# Nanobody mutations at a shikimate kinase interface

Target, shikimate kinase from Halolactibacillus: MTPIYLVGFMGSGKTTVGKALAELKQQPLIDLDQLIEQQEKKPITAIFKDDGEAYFRQVEHDALIQTFEYEGIVSTGGGVIERADNRAWLTDKQVVFLETPWSMIVERLKHDKTRPLWQQGLAEKEHLFNRRQPFYEEVSRCVIDTRISTPTELAKRIMTQLGR

Starting nanobody: QVQLQESGGGLVQAGGSLRLSCAASGNLSRYSLMGWYRQAPGKERELVAGISSGGSTNYADSVKGRFTISRDNAKNTVYLQMNSLKPEDTAVYYCAVEDFLSPGTDYYENYWGQGTQVTVSS

Computed backbone of the complex, before any changes:
């Protein structure tokens, strides 16, 4: 059974929906960012500081390809679609785009106590959101609207749309 | 590891002014956000003002027109100019930094200062 890949912007619920889907299918959830940190033996923030973004994107690409050997659900970082070779690789995979409108992403992040200054960069984040939307659409086999549904309901829709 | 050092707090009469400074030791990215929170006794911390590396600012409604945030990117220092101070501005003021490691990334670190007391007497 090939993996199901979840893509989407920050705050779209990739981890939460991924957990629900993994539970329904009785398969593991593979968090791509956690896999990278385990293999590099340091947090992603340290990878950026020590080795730079180009290095991080290369190890992200290598880890992404490695996940194809697993069964399960792969939740990806919001920037996984930034490299063209990642997009090309994902195009023929079981990719689900968790589509959340910008206004809902803002509401979900508005009360996030781990992001005390996040409102200050809203305009830049909105530009990034708009730039990334066509990339998520490009790589996805199905698009799941995350409005007004529980994670369990969204996971059931994913299973139905992928025929799994 | 980033460490924050606040200075400039103290006792001031209502209507007076103070200027807070917070210097960051270590490297901040060009995407970093800096700002000030405050906490009065028995209350939760609240945002006072924030500023991006590009100079975009945000203020709490209670301080608009009276407080001005600025930063010196070369010195990794953020300032809060507080004018027309009122007794209700009395609080411990905390420097906050949210450092993004690339533009718009999910990857960031938060840093907090130890706080500096501002007391506004009537």
């Amino acid at each position: 059974m090939t993996p199901i890949y979840l893509v989407g912007f920050m705050g779209s619920g990739k981890t939460t929906v991924g957990k629900a889907l993994a539970e329904l299918k009785q398969q593991p959830l593979i968090d791509l960012d956690q896999l990278i940190e385990q293999q590099e033996k340091k947090p992603i923030t340290a990878i950026f500081k020590d080795d730079g973004e180009a290095y991080f994107r290369q190890v992200e690409h290598d880890a992404l390809i490695q996940t194809f050997e697993y069964e399960g659900i792969v939740s990806t970082g919001g920037g996984v679609i930034e490299r063209a070779d990642n997009r090309a690789w994902l195009t023929d995979k079981q990719v689900v785009f968790l589509e959340t409108p910008w206004s809902m992403i803002v509401e979900r992040l508005k009360h996030d106590k781990t992001r005390p200054l996040w409102q200050q960069g809203l305009a830049e984040k909105e530009h990034l959101f708009n730039r990334r939307q066509p990339f998520y659409e490009e790589v996805s086999r199905c698009v799941i609207d995350t409005r007004i549904s529980t994670p369990t309901e969204l996971a059931k829709r994913i299973m139905t749309q992928l025929g799994r | 590891q980033v460490q924050l050092q606040e200075s400039g707090g103290g006792l001031v009469q209502a209507g007076g002014s103070l200027r807070l400074s917070c210097a960051a030791s270590g490297n901040l990215s060009r995407y970093s956000l800096m700002g000030w929170y405050r906490q009065a006794p028995g209350k939760e911390r609240e945002l006072v003002a924030g500023i991006s590396s590009g100079g975009s600012t945000n203020y709490a409604d209670s301080v608009k027109g009276r407080f001005t945030i600025s930063r010196d990117n070369a010195k990794n220092t953020v300032y809060l100019q507080m004018n027309s101070l009122k007794p209700e501005d009395t609080a411990v003021y905390y420097c906050a930094v949210e450092d993004f490691l690339s533009p718009g990334t999910d990857y960031y670190e938060n840093y907090w200062g130890q706080g500096t007391q501002v007391t506004v007497s009537s």

The site combined a hydrophobic patch (target I44, F48 and F56) beside acidic D33, a loop spanning T114 to G121, and basic residues including K49, K125 and R132. The nanobody met it mainly through CDR3, with help from CDR1, CDR2 and the framework. Numbering is sequential along each chain, not by an antibody scheme.

All complexes were modeled, so the binding outcomes are predictions rather than measurements. Each design was compared with the template, the best design up to that point.

## 1. I51Y + L101Q + Y107R

With I51Y + L101Q + Y107R, the nanobody was expected to be a much weaker binder. No reliable pose emerged. In the template, binder L101 lay against target T45, F48 and K49, while binder Y107 covered the hydrophobic patch and hydrogen-bonded to target D33. Glutamine and arginine probably suited these partly nonpolar surfaces poorly, though I51Y may have contributed.

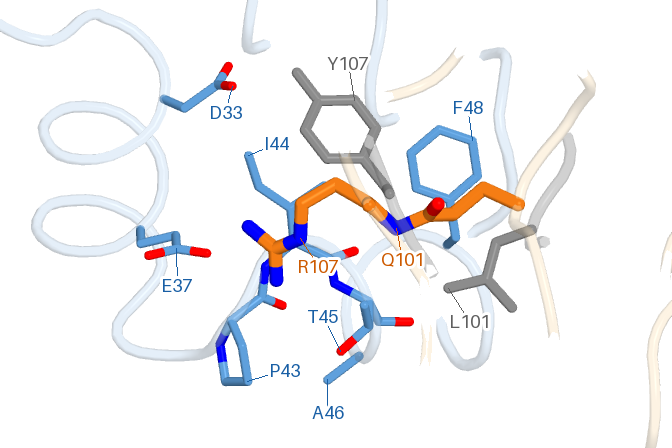
Y107R and L101Q are overlaid on the template's pose near target D33, I44 and F48, with old side chains gray, new ones orange and target residues blue. In every panel, a dashed line is a polar contact in that particular model; only those that persist from model to model count as bonds in the text.

## 2. S56N + S102K + N110S

S56N + S102K + N110S was expected to be a weaker binder. The new N56 and S110 preserved their predecessors' contacts with the target loop. Binder K102 traded packing against target F48 for a salt bridge with E53. Elsewhere, binder E98 lost its salt bridge to target R115, and binder Y111 its hydrogen bond to target K49, losses that may have outweighed the gain.

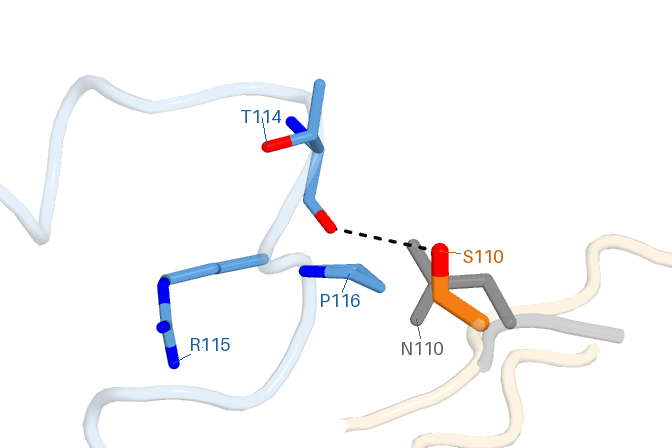
N110S is shown beside target T114, R115 and P116.

## 3. S102Y + P103Y

A weaker binder was expected from S102Y + P103Y. Binder Y102 still rested on target F48. Binder Y103 replaced a glancing proline, packing against target E124 and L128 and hydrogen-bonding to the backbone of E124 and K125. These added contacts did not explain the decline.

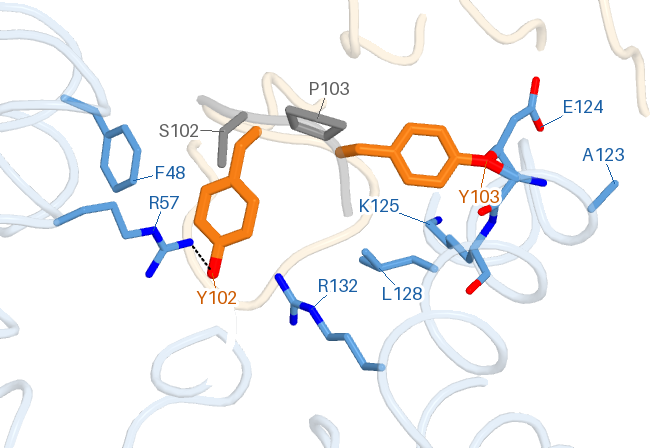
S102Y and P103Y appear with target F48, E124, K125 and L128.

## 4. S56A + T57N + A96D

The design carrying S56A + T57N + A96D was expected to be a far weaker binder, and it could not be placed with confidence. Binder S56 had bonded to target Q120 through its backbone, which alanine retains. Binder A96 had grazed target L117, so a charge beside that hydrophobic side chain was a plausible, unproven culprit.

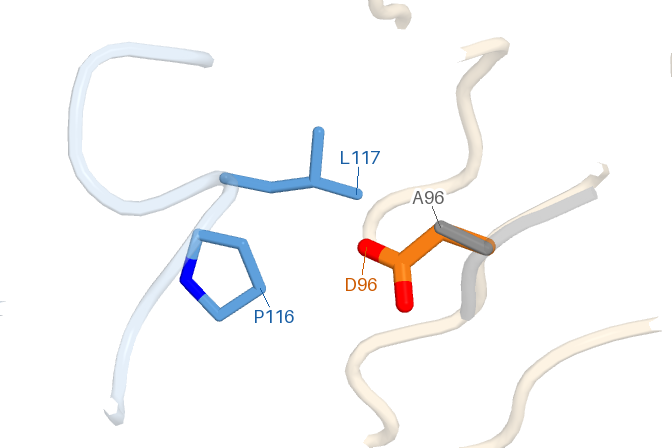
A96D is drawn next to target P116 and L117.

## 5. G50I + S102A + Y111D

G50I + S102A + Y111D was expected to give a much weaker binder. Its pose was uncertain. Binder G50 had sat near target L117 and Q120, where isoleucine may not have fitted. Binder S102 had touched target F48, and binder Y111 had hydrogen-bonded to target K49, so those mutations could also have mattered.

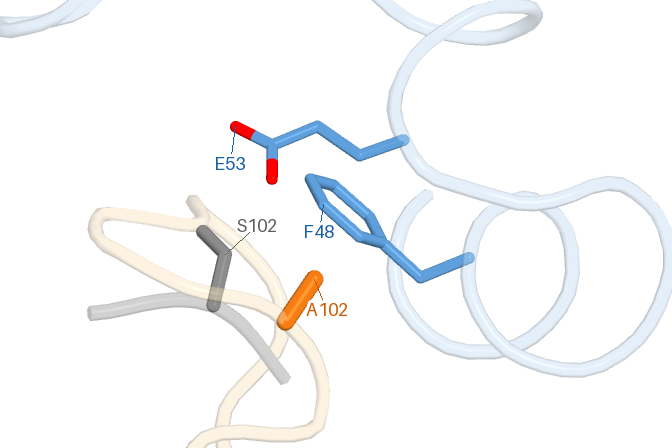
S102A is superimposed on the template's pose beside target F48 and E53.

## 6. L33I + G35S + G50I

For L33I + G35S + G50I, the expectation was a far weaker binder, with no dependable pose. Binder L33 had leaned on target L117 and Q120, and both glycines had brushed L117. Added bulk and branching may have crowded the target loop. G50I had now appeared in two poor designs, although never alone.

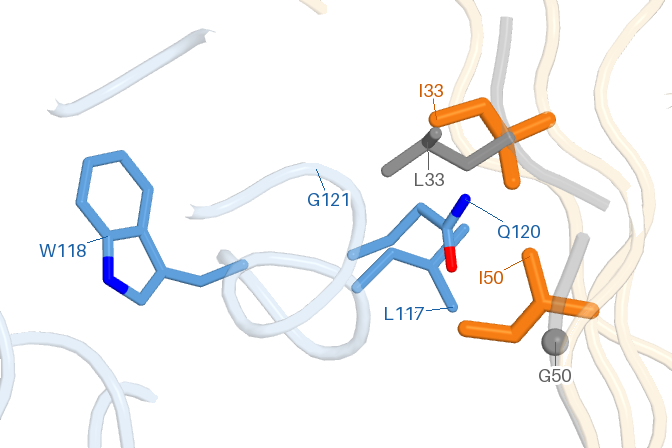
L33I and G50I are shown with target L117, W118 and Q120.

## 7. S102G + Y108F

S102G + Y108F was expected to bind about as well as the template, which remained the starting nanobody. Binder F108 lost the tyrosine's hydrogen bonds to target T114 but kept its packing against T114 and R115. Binder G102 largely withdrew from target F48, while binder P103 and T105 gained contact with target E53 and M10, respectively. Either the hydroxyl mattered little or the gains offset its loss.

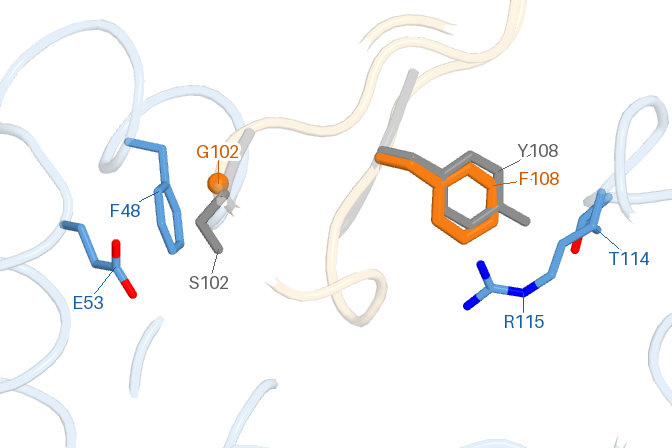
Y108F and S102G appear among target F48, E53, T114 and R115.

## 8. L101P + S102G

L101P + S102G was expected to be a stronger binder and became the template. Binder P101 kept the leucine's contacts with target T45, F48 and K49. Binder G102 made no lasting contact, but neighboring P103 settled against target E53. Binder E98 lost packing against target R115, and binder Y111 lost its hydrogen bond to target K49.

Proline restricts the backbone, whereas glycine permits unusual turns, so together they may have favored a suitable CDR3 shape. Neither was tested alone.

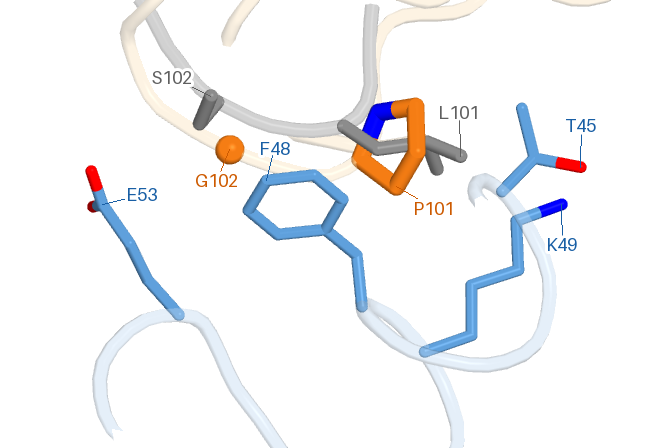
L101P and S102G are drawn with target T45, F48, K49 and E53.

## 9. P101Q + Y107F

P101Q + Y107F was expected to produce a much weaker binder. Binder Q101 lost contact with target T45. Binder F107 still covered the hydrophobic patch but lacked the hydroxyl to bond with target D33. Binder E98 and T105 also lost hydrogen bonds to the target loop, suggesting a disturbance that spread along CDR3.

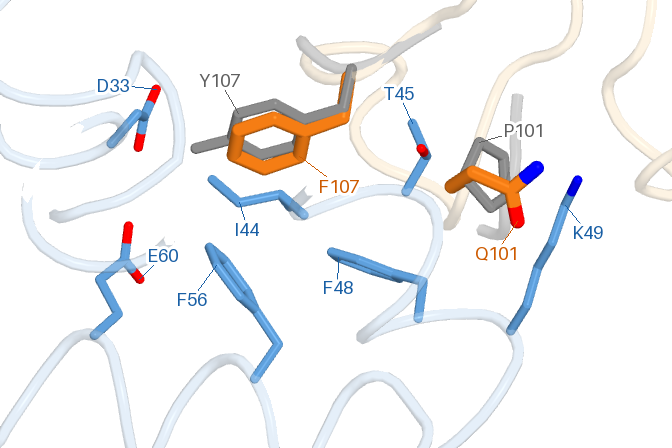
Y107F and P101Q are shown near target D33, T45, F48 and F56.

## 10. I51P + T57L + Y108L

A far weaker binder was expected with I51P + T57L + Y108L, and no convincing pose was found. Binder Y108 had bonded to target T114 and lain against R115, roles that leucine, lacking both hydroxyl and ring, might fill poorly. Binder I51 and T57 had only skimmed target Q120, but proline could have disrupted the strand entering CDR2.

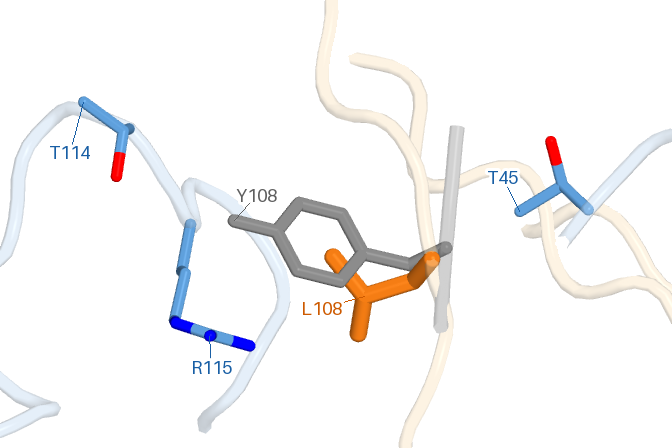
Y108L appears beside target T45, T114 and R115.

## 11. Y107F + Y108E

With Y107F + Y108E, the design was expected to be a much weaker binder. Binder E108 formed a salt bridge with target R115, but binder E98 and T105 lost their bonds to that arginine, so the new pairing may merely have displaced existing ones. Binder F107 again lacked the hydrogen bond to target D33. The parallel with design 9 suggested, without proving, that this hydroxyl mattered.

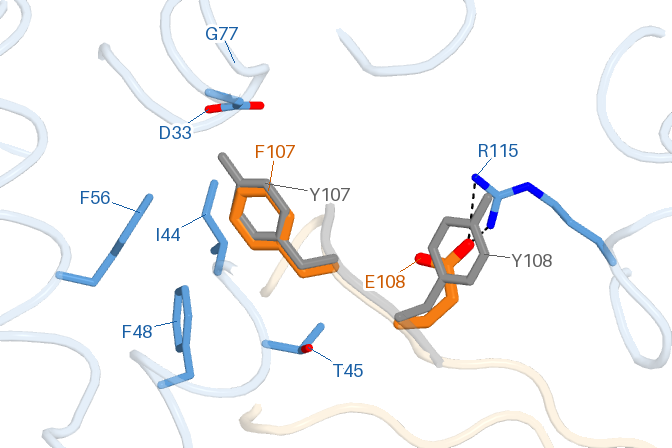
Y107F and Y108E are drawn among target D33, F48, F56 and R115.

## 12. Y107S + Y108F

Y107S + Y108F was expected to be a far weaker binder, and its placement was unreliable. Because Y108F had been tolerated in design 7, suspicion fell on Y107S. Serine retains a hydroxyl but was probably too short to reach target D33 or cover I44, F48 and F56.

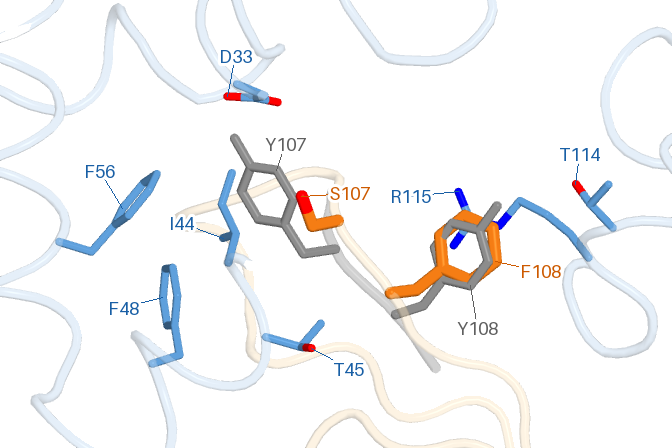
Y107S and Y108F are shown with target D33, I44, F48, F56 and R115.

## 13. G35R + D99L

From G35R + D99L, a much weaker binder was expected. The nanobody adopted a different pose, with binder R35 forming a salt bridge to target E107 near the like charge of target R108. Binder D99 had grazed target K49, whereas the leucine found no consistent partner. Arginine may have been too large for the glycine's place beside target L117.

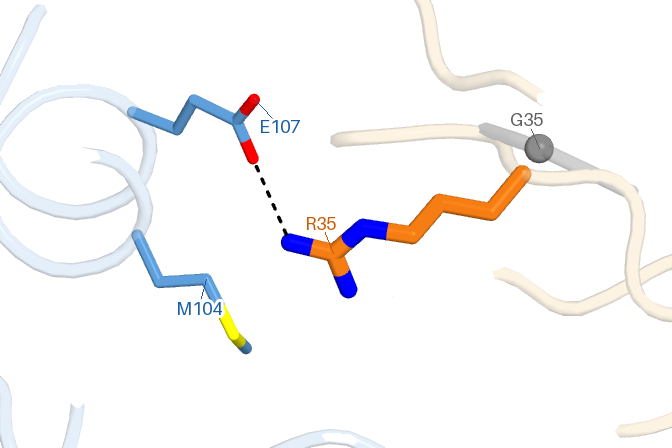
G35R appears near target M104 and E107, with the old binder overlaid on the new pose.

## 14. L33D + G104D

L33D + G104D was expected to give a stronger binder, and both mutations were carried forward. Binder D33, in CDR1, kept the leucine's packing against target L117 and Q120 and added a salt bridge to K125. Where glycine had only brushed target L128, binder D104 packed against it and formed salt bridges with target R57 and R132.

These attractions apparently outweighed the aspartate's proximity to acidic target E53 and E82, as well as losses such as the salt bridge between binder E109 and target K49.

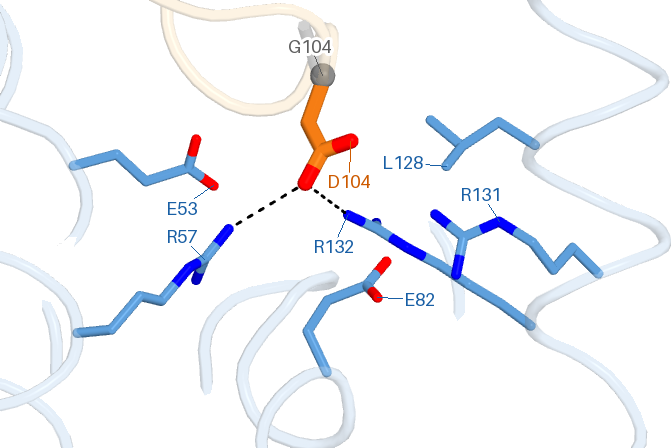
G104D is drawn among target E53, R57, E82, L128 and R132.

## 15. S29T + Y31N + F100Y

A stronger binder was expected from S29T + Y31N + F100Y, which became the template. Binder T29 merely grazed target K49, and binder N31, like the tyrosine, had no regular partner. Binder Y100 added a light touch on target L117 to those on R115 and K125.

These contacts explained little, so the effect may have been indirect. Binder P103 gained packing against target F48 and E53 as binder P101 left F48, and binder T105 regained its backbone hydrogen bond to target R115.

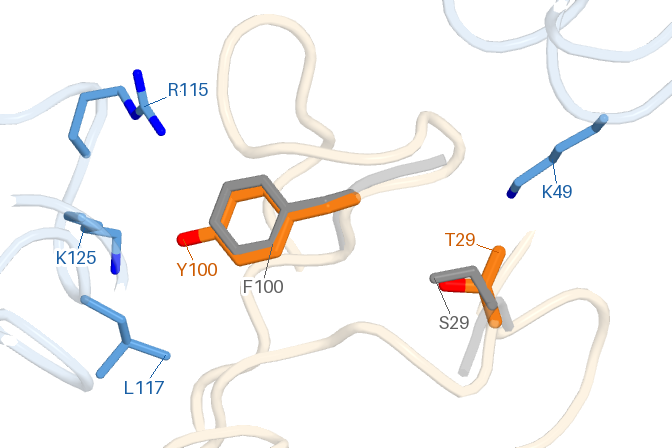
F100Y and S29T are shown beside target K49, R115, L117 and K125.

## What this target wants from a binder

Design 15 was the best overall and was expected to be a far stronger binder than the start. It carried S29T + Y31N + L33D + F100Y + L101P + S102G + G104D.

Final nanobody: QVQLQESGGGLVQAGGSLRLSCAASGNLTRNSDMGWYRQAPGKERELVAGISSGGSTNYADSVKGRFTISRDNAKNTVYLQMNSLKPEDTAVYYCAVEDYPGPDTDYYENYWGQGTQVTVSS

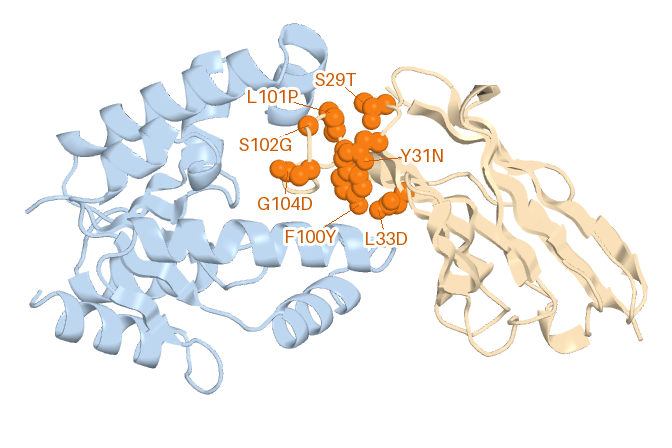
The final complex shows the target in pale blue and the binder in pale orange, with side chains that differ from the start as orange spheres.

The predictions favored tyrosine at binder 107, with its ring on the hydrophobic patch and its hydroxyl at target D33. They also favored an aromatic residue at binder 108 and a proline-glycine pair at 101 and 102. The target loop was held by binder E98 at target R115 and L117, and by binder Y37, N110 and W112 around target P116. Aspartates at binder 33 and 104, introduced together, complemented target K125 and R132.

The predictions disfavored designs that replaced binder Y107, enlarged G35 or G50, charged position 96, put bulky residues at 102, or broke the E98 salt bridge. Because mutations came in groups, these individual preferences remain inferences.